Researcher: How does a nanobody grip a mostly helical surface where exposed leucines sit among small polar side chains? Burying leucine is favorable, but a buried serine or asparagine needs a partner to replace water. Our target is a MarR family transcriptional regulator from Natrialbaceae.

Target sequence: MGTALVTMSSQKQRSEPRIEPIPDELDSAQAKLVYLCLEATGGATADDLGDLLAMKQLSILSLLNTLSSEDLIERRGEEYVVAN

Starting nanobody, numbered sequentially along the chain: QVQLVESGGGLVQAGGSLRLSCAASGFTISSYNMYWYRQAPGKEREWVAAIGSDGSETEYADSVKGRFTISRDNAKNTVYLQMNSLKPEDTAVYYCYVLTKDEYWGQGTQVTVSA

The two are predicted to dock like this:
């Protein structure tokens, strides 16, 4: 009976990174997580972030205030987006 | 008009304690989350602590967990930050903050922790 002929040399294609390196200013793992989530989604509300990250709203709001105070994000109505 | 006035800062030796107060006027704190932030010389402002409107939920930055306690007294319209086991790296101007319809910051109170 024949041996399997499937080549194992195929490699997964690596796509370009969808996110940029995290800004140097961020110390907190939670702040980094919120920032990455905003970058990946293109923008979110505090409610969305709490649901997505399974974090308490008080923590989300506190972290968003931090990111905003460092000019890393902006408020646009009820949504937050990564700043240019 | 909304006002936040911090007090209780000062010079203290490492290992010491201070209690900060934030007296609010022009609104009733009972409906709002209240926050403490700090800014050390040459650094960005950073979050320290938060307390929910009903006082049942508190959150702290990792750097102060176990040493600082936020509390509120709605009858006095005042928020507190009890700071224990102070370290030189806690030296900063401490700010009270609220988001109502608009953002409001206090003037800040200086805390200096000497080695």
């Amino acid at each position: 009976m024949g041996t399997a002929l499937v080549t194992m040399s195929s490699q997964k294609q690596r796509s370009e990174p969808r996110i940029e390196p995290i800004p140097d200013e961020l110390d907190s793992a939670q702040a980094k997580l919120v920032y990455l989530c905003l970058e990946a989604t293109g923008g979110a509300t505090a409610d969305d972030l709490g649901d997505l990250l399974a974090m308490k709203q008080l923590s989300i709001l506190s972290l968003l205030n931090t990111l905003s105070s460092e000019d890393l994000i902006e408020r646009r109505g009820e949504e937050y987006v990564v700043a240019n | 008009q909304v006002q936040l006035v911090e007090s209780g800062g000062g010079l203290v030796q490492a290992g010491g304690s201070l209690r900060l107060s934030c007296a609010a006027s022009g609104f009733t704190i009972s409906s709002y989350n209240m926050y403490w932030y700090r800014q050390a010389p040459g650094k960005e402002r950073e979050w320290v602590a938060a307390i929910g409107s009903d006082g049942s939920e508190t959150e702290y930055a990792d750097s102060v967990k176990g040493r600082f306690t936020i509390s509120r007294d709605n009858a006095k319209n005042t928020v507190y930050l009890q700071m224990n086991s102070l370290k030189p790296e806690d030296t900063a101007v401490y700010y009270c903050y609220v988001l109502t319809k608009d953002e409001y910051w206090g003037q800040g109170t200086q805390v200096t922790v000497s080695a």

Modeller: Every structure and binding effect here is computed, and none is measured. Initially, binder Asn33, Tyr35, Ala50 and Glu59 surround target Leu58. Binder Trp47 and Tyr37 hydrogen-bond to target Ser62 and Asn65, respectively. Each variant builds on the running best and is compared with it.

Researcher: What does Tyr35Val + Tyr97Phe do?

Modeller: The pair is predicted to be harmful. Tyr35 in CDR1 lies against target Leu58 and Ser62, and Tyr97 in CDR3 against Asn65. With a shorter side chain at 35 and no hydroxyl at 97, no reliable binding arrangement emerges. Either change could be responsible.

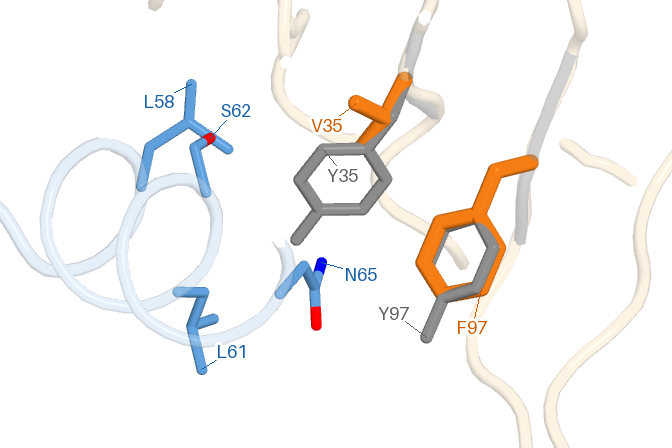
Tyr35Val + Tyr97Phe overlaid on the earlier pose near target Leu58, Ser62 and Asn65, with old side chains gray, new ones orange and target residues blue. Each close-up shows one of several predicted models, with close polar atoms joined by dashes; a bond that most other predictions lack is treated as absent in the text.

Researcher: And Ala50Thr, in CDR2?

Modeller: It is predicted to be helpful, and becomes the running best. Threonine keeps alanine's contact with target Leu58 and adds a hydrogen bond to Ser62, while binder Trp47 gains contact with target Leu63. A methyl and a hydroxyl together seem to suit this boundary between greasy and polar surface.

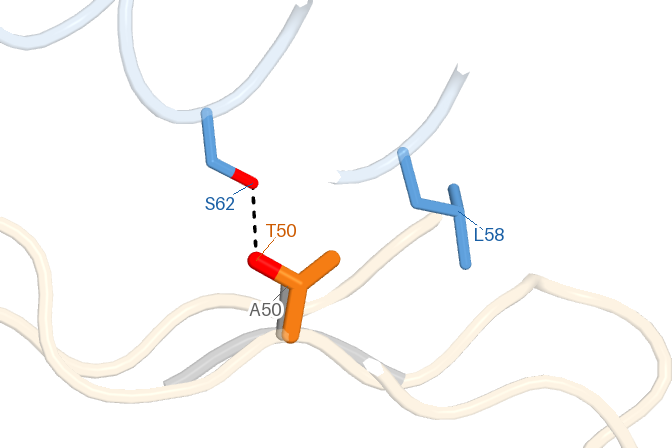
Ala50Thr beside target Leu58 and Ser62.

Researcher: How does Asn33Phe + Thr50Ser fare?

Modeller: This variant is predicted to be very harmful. Asn33 in CDR1 only grazes target Leu58 and Leu61, while Thr50 engages Leu58 and Ser62. Afterwards the complex cannot be placed with confidence. The added ring may crowd the helix, or the lost methyl may matter.

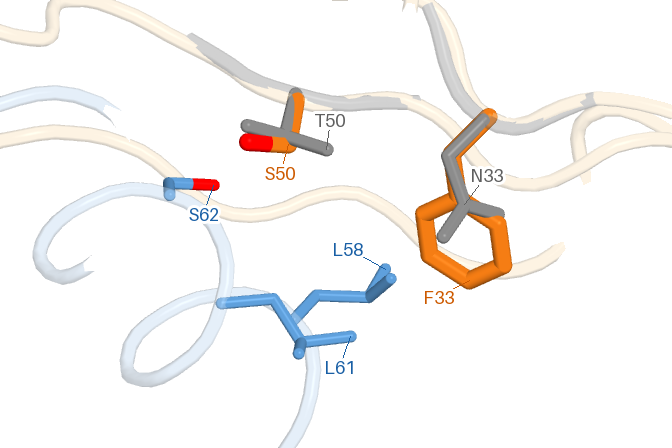
Asn33Phe + Thr50Ser overlaid on the earlier pose near target Leu58, Leu61 and Ser62.

Researcher: What about Tyr97Gln?

Modeller: That is predicted to be helpful, so it carries forward alongside Thr50. Tyrosine rests against target Asn65, whereas glutamine hydrogen-bonds to it, as one amide readily does to another. Nearby, binder Tyr35 gains contact with Asn65, and Tyr37 trades a hydrogen bond to the Ser62 backbone for bonds to the Thr66 side chain and backbone. Binder Glu44 leaves target Glu25 and Trp47 leaves Ser59, so the benefit may involve a wider resettling.

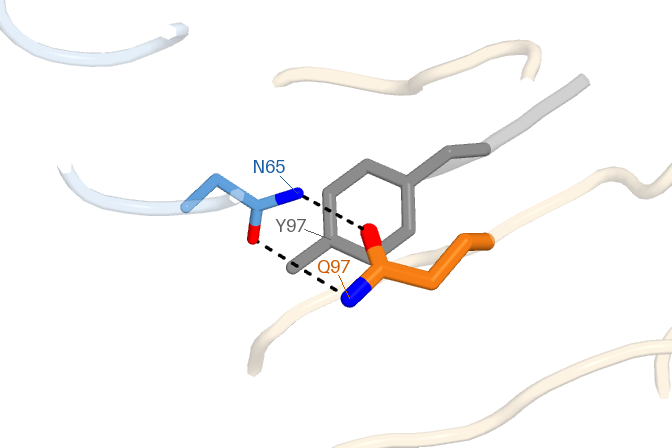
Tyr97Gln beside target Asn65.

Researcher: What follows from Tyr35Pro + Thr50His?

Modeller: The combination is predicted to be strongly harmful. It replaces the ring against target Ser62 and Asn65 and the threonine serving Leu58 and Ser62, leaving no dependable pose. Proline may distort the binder's strand, and histidine may be too bulky.

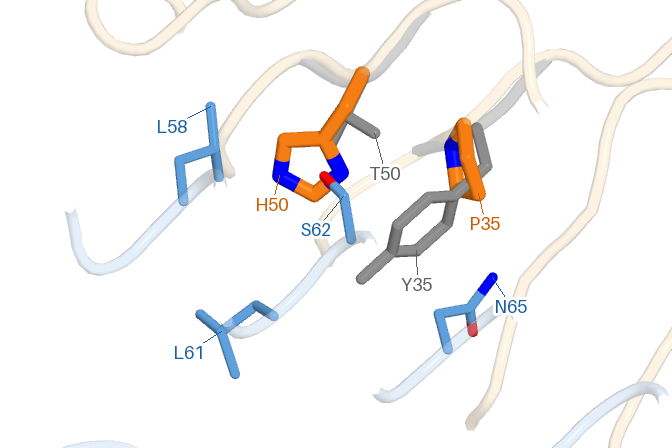
Tyr35Pro + Thr50His overlaid on the earlier pose near target Leu58, Ser62 and Asn65.

Researcher: And Glu57Ile, in CDR2?

Modeller: It is predicted to be very harmful. Glu57 merely brushes target Leu58, yet with isoleucine the docking becomes uncertain. So faint a contact doesn't explain the loss.

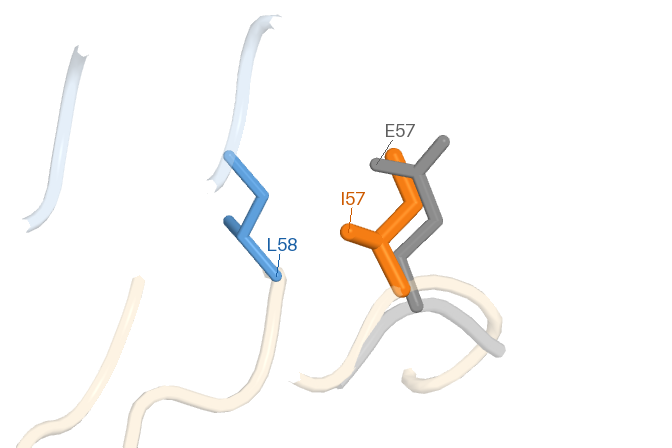
Glu57Ile overlaid on the earlier pose near target Leu58.

Researcher: How about Gln97Trp + Leu99Tyr, both in CDR3?

Modeller: Together they are predicted to be highly harmful. Gln97 hydrogen-bonds to target Asn65, and Leu99 leans on Arg75, in a strand. With aromatics at both positions, no trustworthy interface forms. Added bulk and the missing amide are both plausible causes.

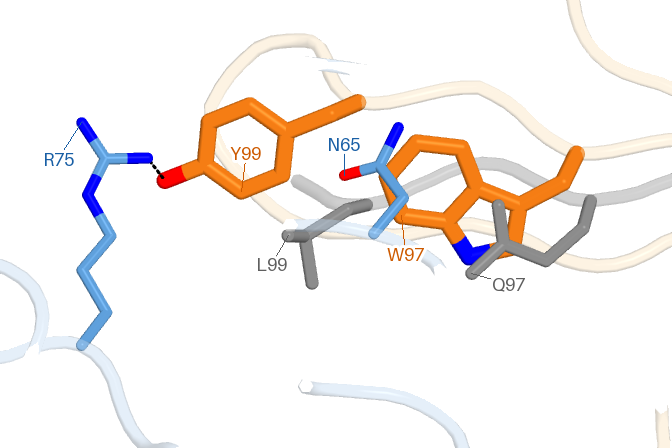
Gln97Trp + Leu99Tyr with target Asn65 and Arg75.

Researcher: What happens with Glu59Tyr?

Modeller: This change is predicted to be very harmful. Glu59, in CDR2, forms a salt bridge with Lys56 in a target loop, hydrogen-bonds to target Ser59, and lies against Leu58 and Ser59. Tyrosine yields no convincing pose, probably because a neutral ring cannot replace a carboxylate suited to both lysine and serine.

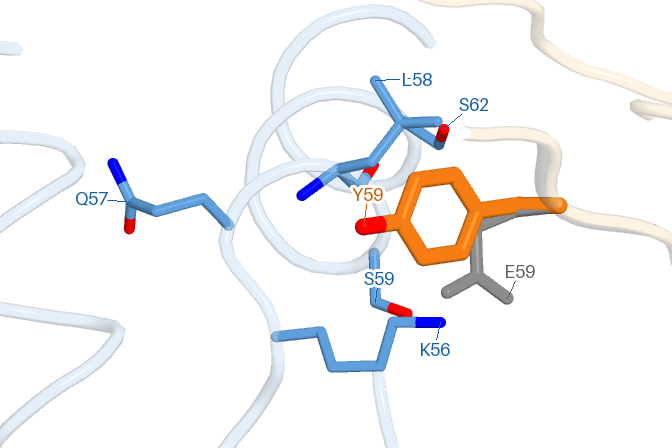
Glu59Tyr overlaid on the earlier pose near target Lys56, Leu58 and Ser59.

Researcher: And Gly52Trp, also in CDR2?

Modeller: It is predicted to be severely harmful. Glycine sits just within reach of target Leu58, and tryptophan leaves the binding mode unresolved. There may be too little room for so large a ring.

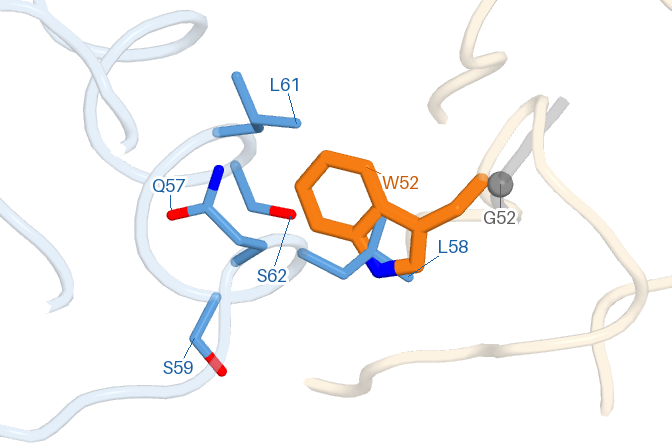
Gly52Trp overlaid on the earlier pose near target Leu58, Ser59 and Leu61.

Researcher: What does Glu103Gly do in CDR3?

Modeller: Removing that side chain is predicted to be very harmful. Glu103 rests against target Ser69, and the glycine variant has no reliable placement. Glycine offers nothing to cover the serine and may also loosen the loop.

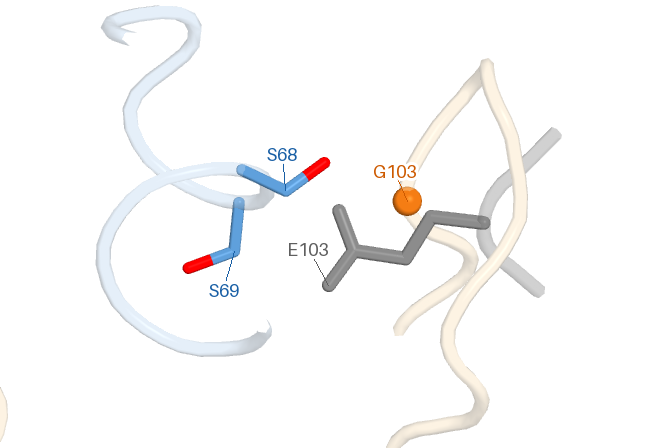
Glu103Gly with target Ser68 and Ser69.

Researcher: How does Asn33Phe + Tyr35Leu compare?

Modeller: The pair is predicted to be strongly harmful. Asn33 skims target Leu58 and Leu61, and Tyr35 covers Ser62 and Asn65; their hydrophobic replacements give no credible complex. Phe33 appears in an earlier unfavorable pair too, but neither variant isolates it.

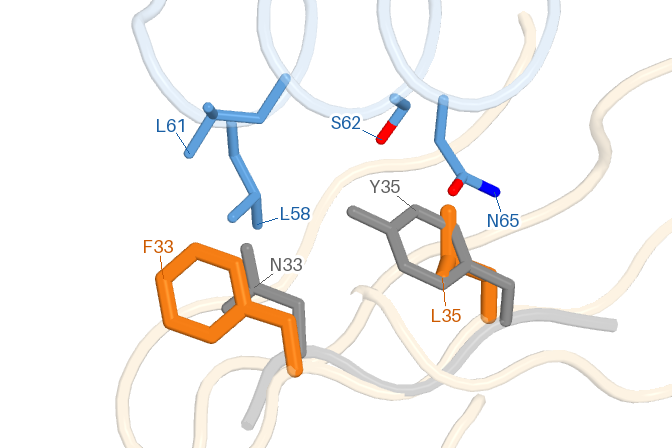
Asn33Phe + Tyr35Leu with target Leu58, Leu61, Ser62 and Asn65.

Researcher: What about Leu99Ile?

Modeller: Though chemically modest, it is predicted to be very harmful. Leucine contacts target Arg75, while its isomer leaves the pose in doubt. Branching next to the backbone might disturb CDR3, but the contacts don't establish that.

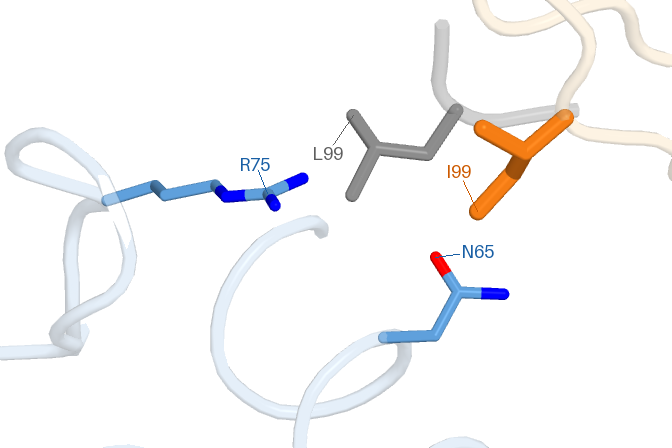
Leu99Ile with target Asn65 and Arg75.

Researcher: And Leu99Gln + Glu103Ile?

Modeller: This pair is predicted to be very helpful, and both changes join the running best. Gln99 gives up leucine's contact with target Arg75 and lightly brushes Asn65 and Ser68. Ile103 lies against both Ser68 and Ser69, where glutamate covers only Ser69. Binder Tyr35 loses its contact with Ser62. Isoleucine may cover the helix without the cost of burying a charge, and glutamine may suit its polar surroundings, but their contributions cannot be separated.

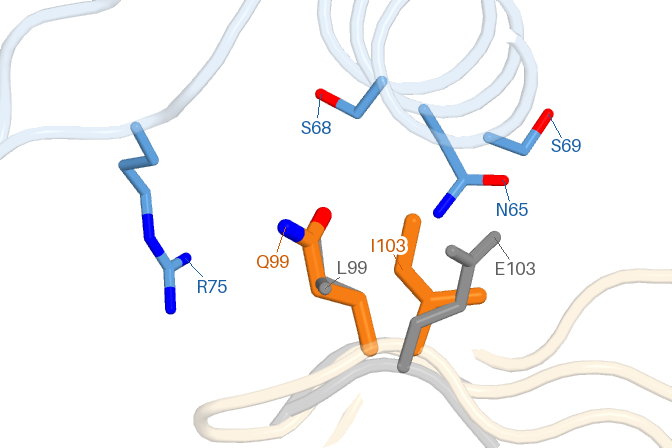
Leu99Gln + Glu103Ile with target Asn65, Ser68, Ser69 and Arg75.

Researcher: What comes of Gly52Ile + Ile103Val?

Modeller: That variant is predicted to be harmful. Ile52 makes fuller contact with target Leu58 than glycine does, but the shorter Val103 keeps Ser69 and loses Ser68. Binder Glu59 also stops pressing against target Ser59. The new hydrophobic contact apparently fails to offset the losses, though either change could be at fault.

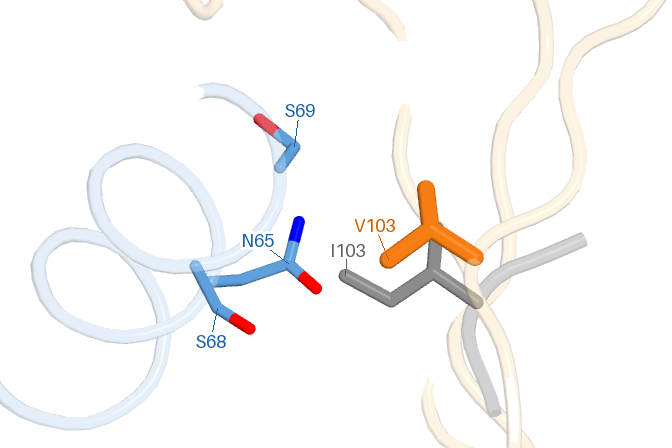
Ile103Val with target Asn65, Ser68 and Ser69.

Researcher: How does Glu57Trp fare?

Modeller: It is predicted to be highly harmful. Glutamate's glancing contact with target Leu58 gives way to an uncertain pose, as with isoleucine. Both results suggest that this position prefers a charged or polar side chain, for reasons the contacts don't show.

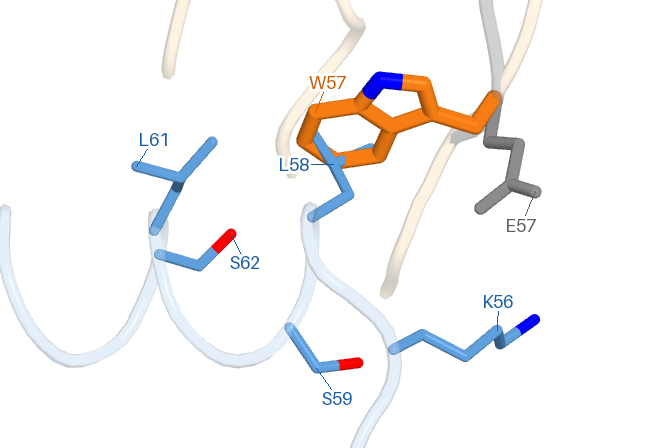
Glu57Trp overlaid on the earlier pose near target Lys56, Leu58 and Ser59.

Researcher: And Thr50Ala + Ile103Ser?

Modeller: Together these are predicted to be very harmful. Ala50 keeps target Leu58 but loses the hydrogen bond to Ser62, and Ser103 makes no lasting contact where isoleucine covers Ser68 and Ser69. Binder Asn33 gains contact with Leu58 and Tyr35 with Ser62, without making up the difference. The earlier comparison at 50 favors threonine, but the share due to Ser103 is unknown.

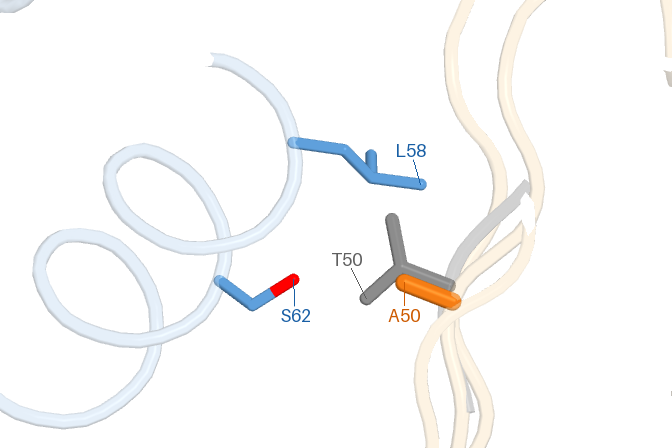
Thr50Ala beside target Leu58 and Ser62.

Researcher: What does Tyr35Ile do?

Modeller: It is predicted to be strongly harmful. Tyrosine lies against target Asn65, whereas isoleucine has no consistent target contact, and binder Ile103 also loses Ser68 and Ser69. Elsewhere, binder Lys43 forms a salt bridge with target Asp27, Glu44 meets Glu25, and Trp47 meets Ser59. This suggests that the nanobody shifts without the long ring to support it.

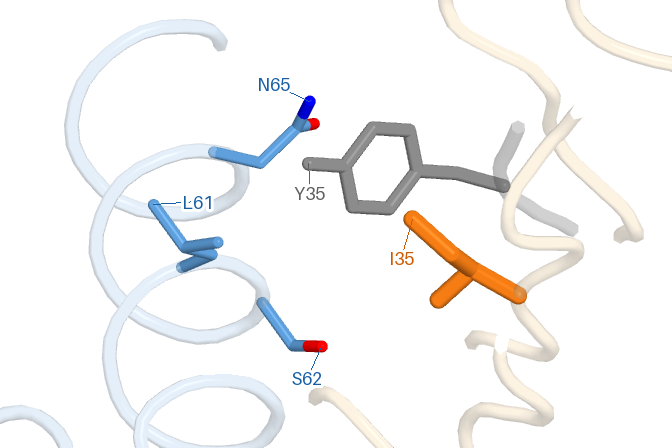
Tyr35Ile with target Leu61, Ser62 and Asn65.

Researcher: What about Asn33Lys + Gly52Arg?

Modeller: The pair is predicted to be very harmful. Both original residues skirt target Leu58, with Asn33 also near Leu61, and their replacements produce no dependable arrangement. Long, positively charged side chains probably fit poorly beside these leucines.

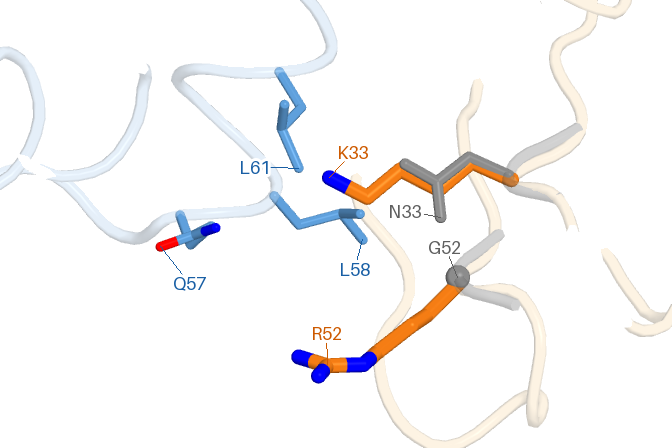
Asn33Lys + Gly52Arg overlaid on the earlier pose near target Gln57, Leu58 and Leu61.

Researcher: Which design comes out best overall?

Modeller: The one carrying Ala50Thr + Tyr97Gln + Leu99Gln + Glu103Ile. It is predicted to be far better than the start, with a confidently modelled interface.

Final sequence: QVQLVESGGGLVQAGGSLRLSCAASGFTISSYNMYWYRQAPGKEREWVATIGSDGSETEYADSVKGRFTISRDNAKNTVYLQMNSLKPEDTAVYYCQVQTKDIYWGQGTQVTVSA

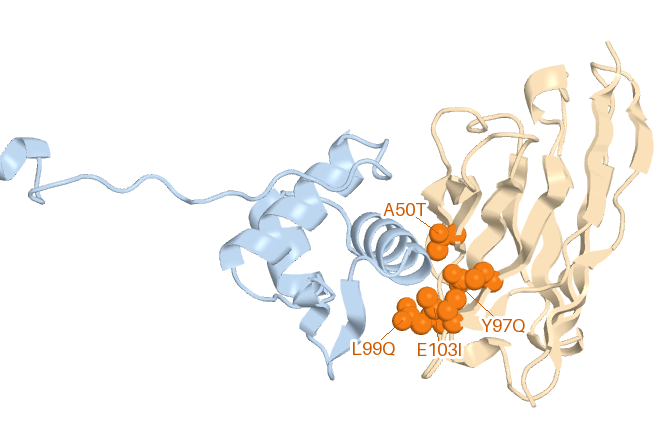
The whole final complex, with the target pale blue, the binder pale orange and side chains that differ from the start as orange spheres.

Researcher: What does this target want from a binder?

Modeller: The predictions favor side chains matched in length and polarity to each stretch of the helix. At one end, binder Glu59 supplies a carboxylate for target Lys56 and Ser59, while Thr50 offers a small nonpolar surface to Leu58 and a hydroxyl to Ser62. In the middle, they favor an amide at 97 to pair with target Asn65 and tyrosine at 35 to lie against it. Framework Tyr37 bonds to Asn65 and Thr66, and framework Trp47 and Trp105 cover Ser62 and Ser69, though none of these is varied.

At the far end, they favor hydrophobic Ile103 across target Ser68 and Ser69 together with polar Gln99, while the backbone of binder Thr100 bonds to target Arg75. They argue against removing the ring at 35, the charge at 59 or the side chain at 103, and against hydrophobic replacements at 57. Enlarging 33 or 52 is also unfavorable in every variant here, although mostly in pairs, so nearness to the target's leucines is not enough reason to add bulk.